Notes on a minibinder against an archaeal KaiC-like domain-containing protein

The binder covers a mostly helical surface of its target, a KaiC-like domain-containing protein from Archaea. Leucine, isoleucine, tyrosine and methionine side chains give this patch a hydrophobic character, with serines and charged residues among them. All structures and binding effects described here come from computation, and none is measured.

Target sequence: MNIDELKKRLKEYNEPLSLGINTSLSAYIDTIKLLMDEFTSNKNIHLIYISATIPSRSISSILEIYGIDEKKVFYVDCISHLMMNVAESKENTVYVESPTMLENIMLKTQYILNKNVKDVAVVVVDSINSLAIHNDMKILSEFLHLFVTFLRSRNSYMVILSIKEQATQEIMSIINFVSDETLEVD

Starting binder, 67 residues: MNKRKRKKRKKELIKEIEKLLEKISDPFIKAIFEIVLEKILENPDASEKELERKLKKLIKIAKEFVN

The predicted pose of the binder on its target:
């Protein structure tokens, strides 16, 4: 589907589900923008962005270029320590020292939910491809299944991003297994 | 500032970004910034001042990824 079709599909969701999105590299930034717009503005819910592909401050700066309001956005930054050897204290951001620390990613997400969210949220994983670089695939599969189950108990959406140019058959099998629906975006 | 000076400054900023992108070794990160630059330049509603500001911000972000 193209970006306009994705926008329509996102608007149609009225209750939480687990969603896999396999996006082309060319549509990657537009996909993130639509997720931010749909969930934080149109649905008016908090978004927790798990940044494992590029540092959270870089994503935030790119979104500012597009004029996205981030007042309902929190980050779980899994990659800044590895890529930049810098950790900044920011009110809306918590850090995990490595993308190998999967349990800590879930614990930091739970911390944000408990502190800031009374009802429904959306958690976006950016991306399963990036987590797969650092983790055994069986361990990653078990983690994502546990994470989806946890978010379901919190009445919250889960969105798992995959980048088509980095996807393997094994990655796609995991996404299809843990997701209620999987979308292909170009 | 007059139109001629703004055009020259815009060209200088784009050239600076293109130089920075050539220095980024990770092809995925490079592609992301090329896409962002393209989106900035094709926005029909941006004022010249807003365009310059966005280009400067992209330069700042891209510098963090240069080897």
């Amino acid at each position: 589907m193209n970006i306009d079709e994705l926008k329509k599909r996102l608007k149609e969701y009225n209750e939480p589900l687990s969603l896999g999105i396999n996006t082309s590299l060319s549509a990657y930034i537009d996909t993130i923008k639509l997720l931010m717009d749909e969930f934080t503005s149109n649905k008016n819910i908090h978004l927790i962005y798990i940044s494992a592909t590029i540092p959270s401050r870089s994503i935030s700066s790119i979104l500012e270029i597009y004029g996205i309001d981030e007042k309902k956005v929190f980050y779980v930054d899994c990659i800044s320590h590895l890529m930049m050897n810098v950790a900044e204290s920011k009110e809306n951001t918590v850090y995990v020292e490595s993308p190998t620390m999967l349990e800590n990613i879930m614990l930091k997400t739970q911390y944000i939910l408990n502190k800031n969210v009374k009802d429904v949220a959306v958690v976006v994983v950016d991306s399963i491809n990036s987590l797969a670089i650092h983790n055994d695939m069986k361990i990653l599969s078990e983690f994502l299944h546990l994470f989806v189950t946890f978010l379901r108990s919190r009445n919250s959406y889960m969105v798992i991003l995959s980048i088509k140019e980095q996807a393997t058959q094994e990655i796609m099998s995991i996404i299809n297994f843990v997701s209620d629906e999987t979308l292909e975006v170009d | 500032m007059n139109k001629r000076k703004r055009k020259k400054r815009k060209k200088e900023l784009i050239k600076e970004i293109e130089k920075l992108l050539e220095k980024i070794s990770d092809p995925f990160i490079k592609a992301i910034f090329e896409i962002v630059l393209e989106k900035i330049l094709e926005n029909p509603d941006a004022s010249e001042k807003e365009l310059e500001r966005k280009l400067k911000k992209l330069i700042k972000i891209a510098k963090e990824f240069v080897n």

At the outset, the binder's second helix sets Phe28 against target Leu25, Tyr28, Thr53, Ile163 and Gln166, then runs across the patch to Lys39, which forms a salt bridge with target Asp30. Its third helix stretches from target Ile65 to Met83 and Met84. Each round mutates the baseline, meaning the best design so far.

Round 1. When F28Y is introduced, the predicted complex with the target is weaker. The binder's new tyrosine keeps most of the phenylalanine's neighbours but loses target Tyr28, while binder Val36 picks up target Ile29. The added hydroxyl may fit poorly in this largely nonpolar site. The starting design remains the baseline.

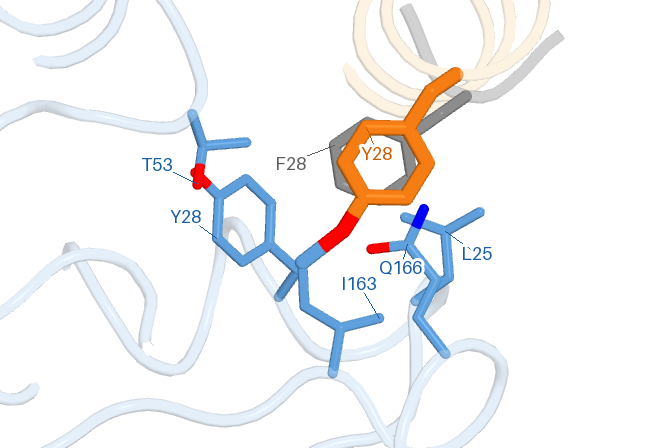
F28Y, with the old side chain in gray, the new one in orange, and target Leu25, Tyr28, Thr53, Ile163 and Gln166 in blue. The close-ups each come from a single predicted structure, whose polar contacts are dashed; some don't hold up in repeat predictions, and the text doesn't count them.

Round 2. After F33L, the computed affinity for the target is higher. Both side chains only graze target Ile62, so the benefit is probably indirect, perhaps from the smaller leucine letting the helix settle. Binder Phe28, Ile29 and Ile32 gain target Ile54, Met83 and Leu25, respectively, while binder Ile61 loses target Ser58. F33L is carried forward.

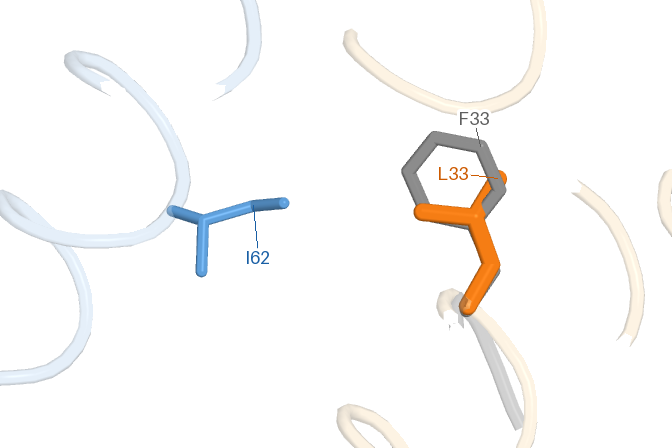
F33L beside target Ile62.

Round 3. Against the target, the V36K/K57I form is predicted to perform far worse than the baseline. Binder position 36 trades hydrophobic contact with target Ile62 for a salt bridge to Asp30. Binder position 57 gives up target Ser61, Ile65 and the Glu64 salt bridge, meeting Tyr66 as the binder shifts. A charge in place of nonpolar Val36 plausibly drives the movement, though the mutations are not separated. Neither is kept.

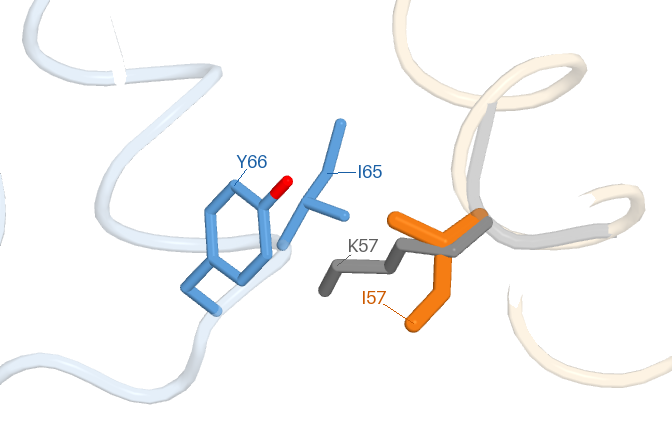
K57I near target Ile65 and Tyr66, with the old binder laid onto the new pose.

Round 4. It seems from the modelling that the I32V/V36M variant binds the target more strongly than the baseline. Binder Val32 holds target Tyr28 and Ile29 but lets go of Leu25 and Ile54, while the longer Met36 reaches target Ile29 as well as Ile62. Binder Lys39 gains a hydrogen bond to the backbone of target Ser26. Shrinking one side chain and lengthening another a turn away may improve the fit. The pair joins the baseline.

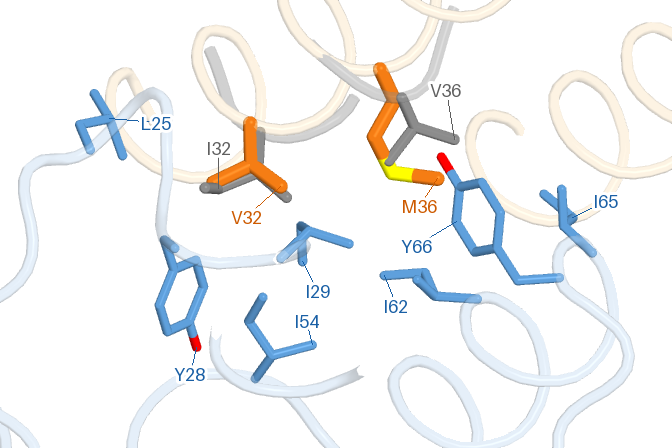
I32V/V36M among target Leu25, Tyr28, Ile29, Ile54 and Ile62.

Round 5. Relative to the baseline, I29V makes the predicted interaction neither stronger nor weaker. Binder Ile29 rests against target Ile54 and Met83, whereas valine only brushes Met83. Those contacts apparently contribute little, and the baseline keeps isoleucine.

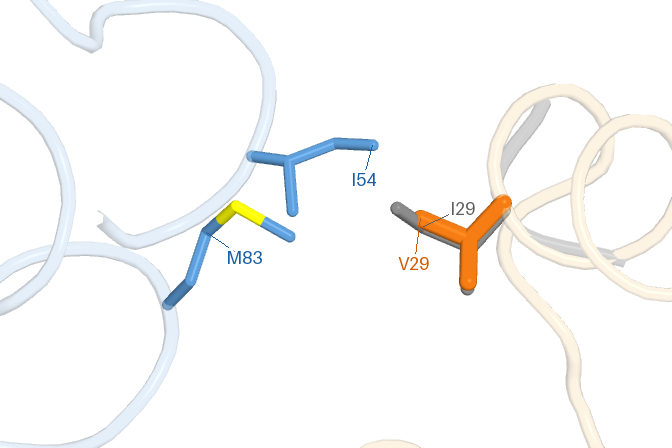
I29V beside target Ile54 and Met83.

Round 6. The expected effect of K39R is that binding gets weaker. Like lysine, arginine forms a hydrogen bond to the backbone of target Ser26 and a salt bridge with target Asp30, so the contacts do not explain the decline. Binder Lys39 stays.

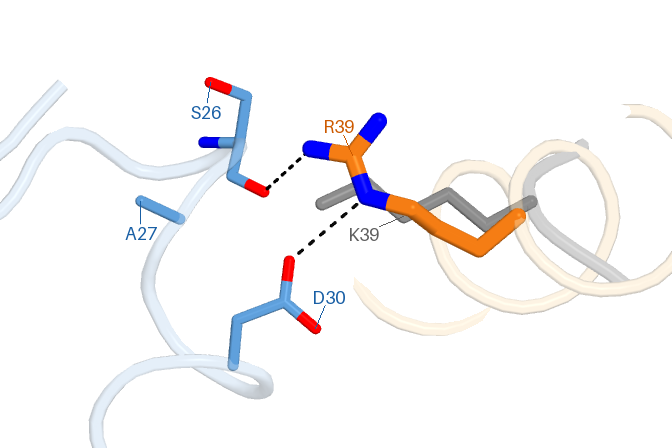
K39R near target Ser26, Ala27 and Asp30.

Round 7. When I61Y is introduced, the modelled complex is much weaker. Binder Ile61 lies against target Ser61, Ile62 and Ile65, but tyrosine meets only Ser58 and Ser61. Binder Lys39 and Glu64 also lose their hydrogen bonds to target Ser26 and Ser58, although the Met36 backbone gains one to target Tyr66. The bulky ring may disturb the seating of both helices. The mutation is dropped.

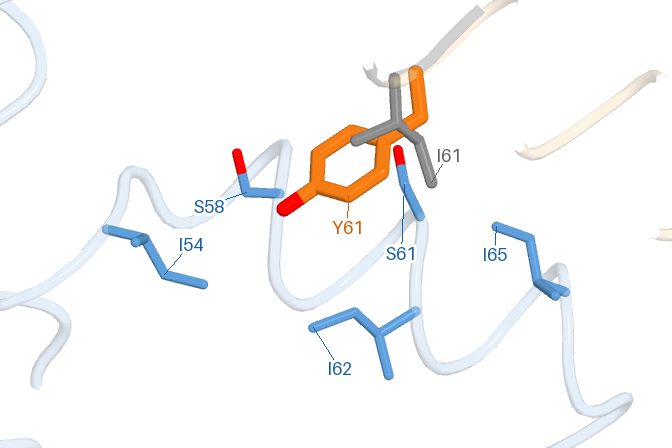
I61Y among target Ile54, Ser58, Ser61, Ile62 and Ile65.

Round 8. After R53Y, the predicted affinity is about the same. Binder Arg53 donates a hydrogen bond to the backbone of target Ile65, while tyrosine merely skims target Glu64 and Ile65. That bond appears dispensable, perhaps because water can replace it. The baseline is unchanged.

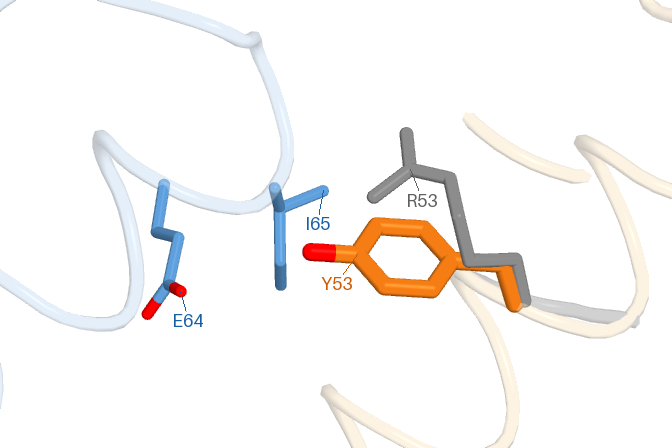
R53Y beside target Glu64 and Ile65.

Round 9. Against the target, the K39V form performs far worse than the baseline in the prediction. Valine has neither the charge to pair with target Asp30 nor a side-chain donor for the Ser26 backbone, which suggests that a polar group matters here. The variant cannot be placed reliably on the target, so its contacts are unknown. It is set aside.

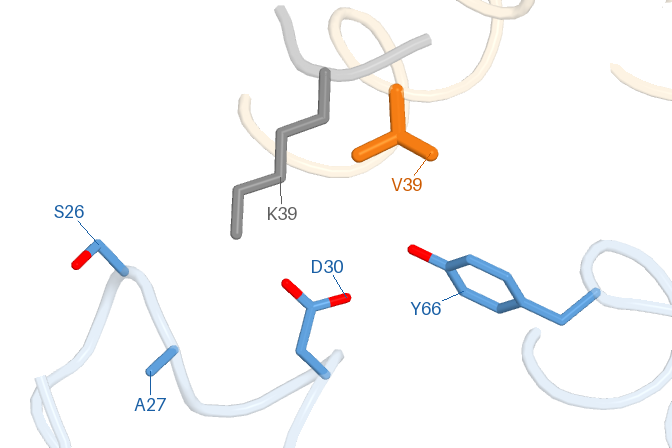
K39V with target Ser26, Ala27, Asp30 and Tyr66.

Round 10. It seems that the F28H variant, as modelled, binds less strongly than the baseline. Histidine keeps target Tyr28 and Thr53 and forms a hydrogen bond with Gln166, but loses Leu25, Ile54 and Ile163. As with tyrosine in round 1, a more polar ring appears to suit this hydrophobic site less well. Binder Phe28 is retained.

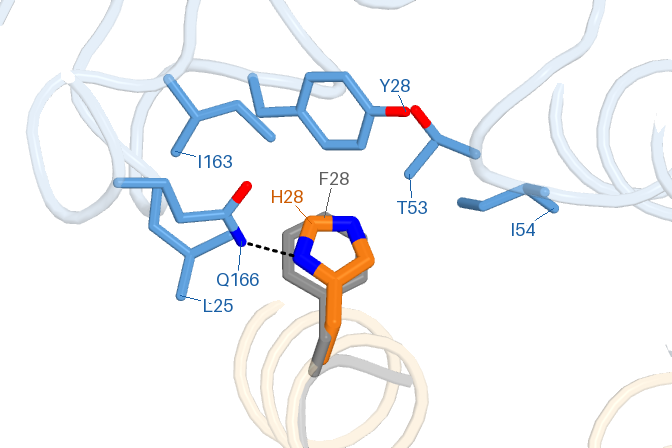
F28H among target Leu25, Tyr28, Thr53, Ile54, Ile163 and Gln166.

Round 11. Relative to the baseline, I29K/L58K/F65Q makes the computed interaction much weaker. The binder sits differently, with Lys29 against target Thr53, Ile79 and Met83 and away from Ile54. Binder Gln65 loses the phenylalanine's hold on target Pro55, Ser58 and Met83, and Lys58 finds no lasting partner where leucine grazed target Ile65. Removing so much hydrophobic surface probably hurts, but no single mutation can be blamed. All are discarded.

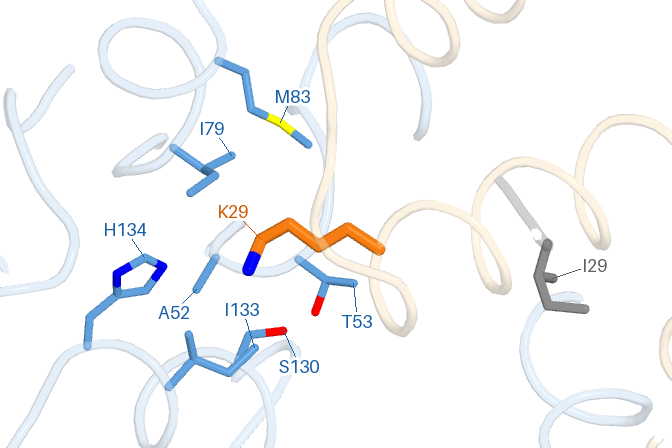
I29K near target Thr53, Ile79 and Met83, with the old binder laid onto the new pose.

Round 12. The expected effect of M36V/K39D/K57I is that binding gets stronger. The restored binder Val36 keeps target Ile29 and exchanges Ile62 for Ile65 and Tyr66. Binder Asp39 gives up the lysine's bonds and sits near the like charge of target Asp30, yet it leans on target Tyr66 and forms a hydrogen bond with it. Binder Ile57 replaces a salt bridge to target Glu64 with packing along Ser61, Glu64 and Ile65, and binder Arg53 now pairs with that glutamate. A better fit around target Ile65 and Tyr66 may outweigh the repulsion. The set enters the baseline, with the credit undivided.

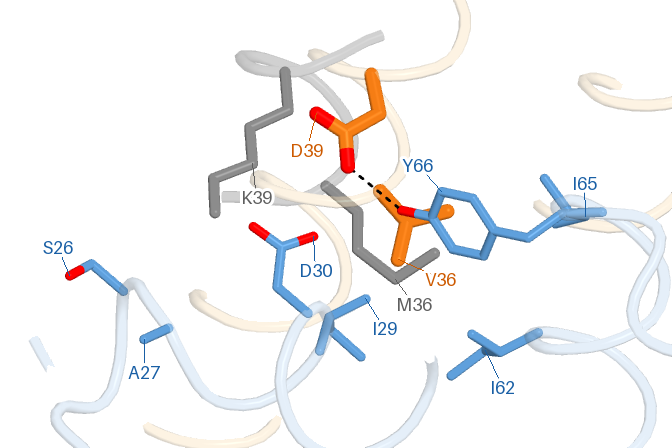
M36V/K39D among target Ile29, Asp30, Ile62, Ile65 and Tyr66.

Round 13. When I61V/E64D/F65N is introduced, the predicted complex is about as tight as before. Binder Val61 touches target Ser58 in place of Ser61 and Ile62. Binder Asp64 preserves the salt bridge with target Arg57 and adds a backbone hydrogen bond to Asn85. Binder Asn65 swaps the ring's packing around target Pro55, Met83 and Met84 for a hydrogen bond to Ser58. The polar gains may offset the lost packing, and the baseline stands.

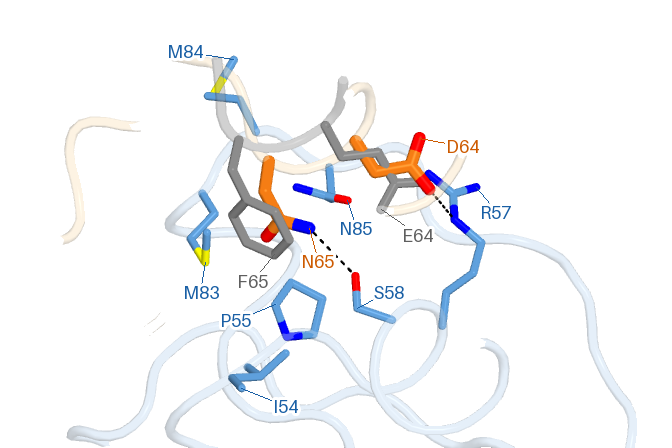
E64D/F65N near target Pro55, Arg57, Ser58, Met83, Met84 and Asn85.

Round 14. After L33T/I40Y/L58K, the computed affinity is far lower. In the baseline, binder Ile40 rests on target Ile65, while Leu33 and Leu58 hardly reach the target. No dependable arrangement emerges for the variant, so there are no new contacts to interpret. One possibility is that the leucines support the binder's own fold, which polar replacements would unsettle. Nothing is carried forward.

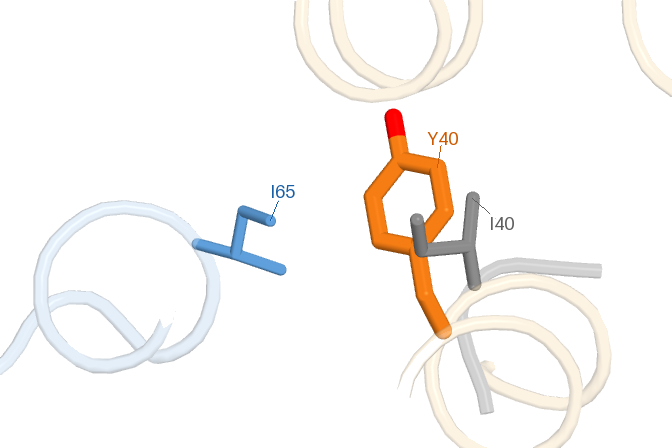
I40Y with target Ile65.

Round 15. Against the target, the V36F/R53N form is predicted to fare far worse than the baseline. Binder Phe36 adds target Ile62 to the valine's contacts, but Asn53 loses the salt bridge to target Glu64. Binder Phe28 also comes away from target Tyr28 and Ile54 while gaining Gln166, and binder Ile29 loses target Ile54. The new ring may wedge the helix out of place, although the missing charge pair could also contribute. The baseline holds.

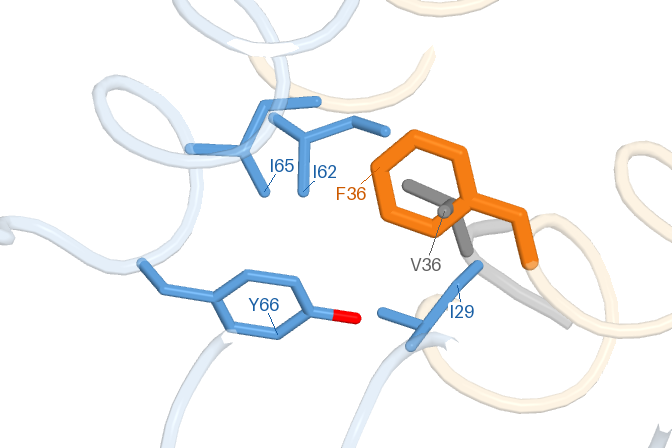
V36F among target Ile29, Ile62, Ile65 and Tyr66.

Round 16. It seems from the prediction that the I40A/I57V/I61F variant binds less strongly than the baseline. Binder Ala40 falls short of target Ile65, Val57 keeps the isoleucine's partners, and Phe61 adds target Ser58. Binder Arg53, Lys54 and Glu64 lose their polar links to target Glu64, Ile65 and Ser58, respectively. Crowding by a ring at position 61 would agree with round 7, but is not isolated here. The mutations are not adopted.

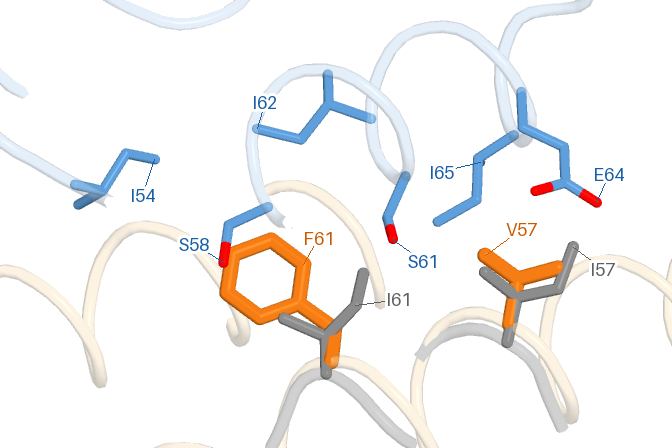
I57V/I61F near target Ser58, Ser61, Ile62, Glu64 and Ile65.

Round 17. Relative to the baseline, I61V makes the modelled interaction neither stronger nor weaker. Binder Ile61 presses on target Ser61 and Ile62, whereas valine makes only glancing contact with target Ser58 and Ser61. This position appears to accept trimming more readily than added bulk. Isoleucine stays.

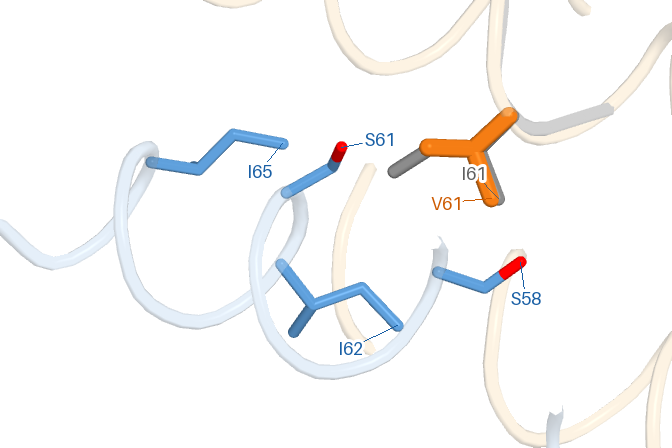
I61V beside target Ser58, Ser61, Ile62 and Ile65.

The best design is the baseline from round 12, which carries I32V/F33L/K39D/K57I relative to the start. It is predicted to bind far better than the starting binder, and its interface is modelled with confidence.

Final binder: MNKRKRKKRKKELIKEIEKLLEKISDPFIKAVLEIVLEDILENPDASEKELERKLKILIKIAKEFVN

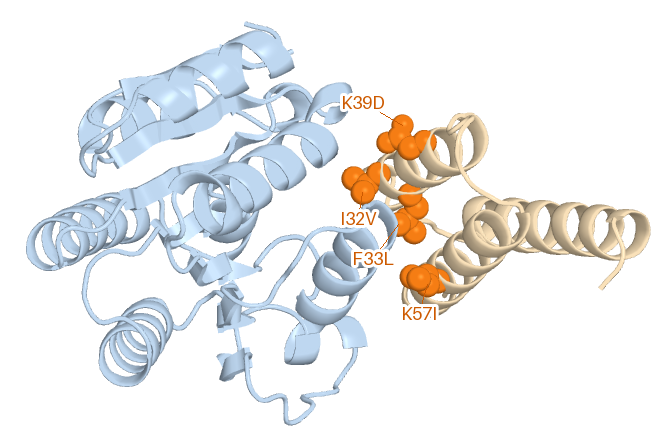
The whole final complex, with the target in pale blue, the binder in pale orange and the side chains that differ from the start as orange spheres.

For this target, the predictions favor a phenylalanine at binder position 28, set among target Leu25, Tyr28, Thr53, Ile54 and Ile163, followed by a stripe of aliphatic side chains. Binder Val32, Val36, Ile40, Ile57 and Ile61 cover the surface around target Ile29, Ile62, Ile65 and Tyr66. Valine serves about as well as isoleucine at binder positions 29 and 61, methionine can be accommodated at 36, and leucine is preferred to phenylalanine at 33.

Around that stripe, the favored design pairs binder Arg53 with target Glu64, binder Glu64 with target Arg57, and binder Asp39 with target Tyr66, though the aspartate is supported only alongside Val36 and Ile57. Binder Phe65 covers target Pro55, Met83 and Met84, but asparagine is tolerated there together with I61V/E64D.

The predictions disfavor more polar rings at binder position 28, valine or arginine in place of Lys39, and tyrosine at 61. On the less certain evidence of combined mutations, they also argue against lysine or phenylalanine at 36, phenylalanine at 61, and polar replacements for binder Leu33 and Leu58.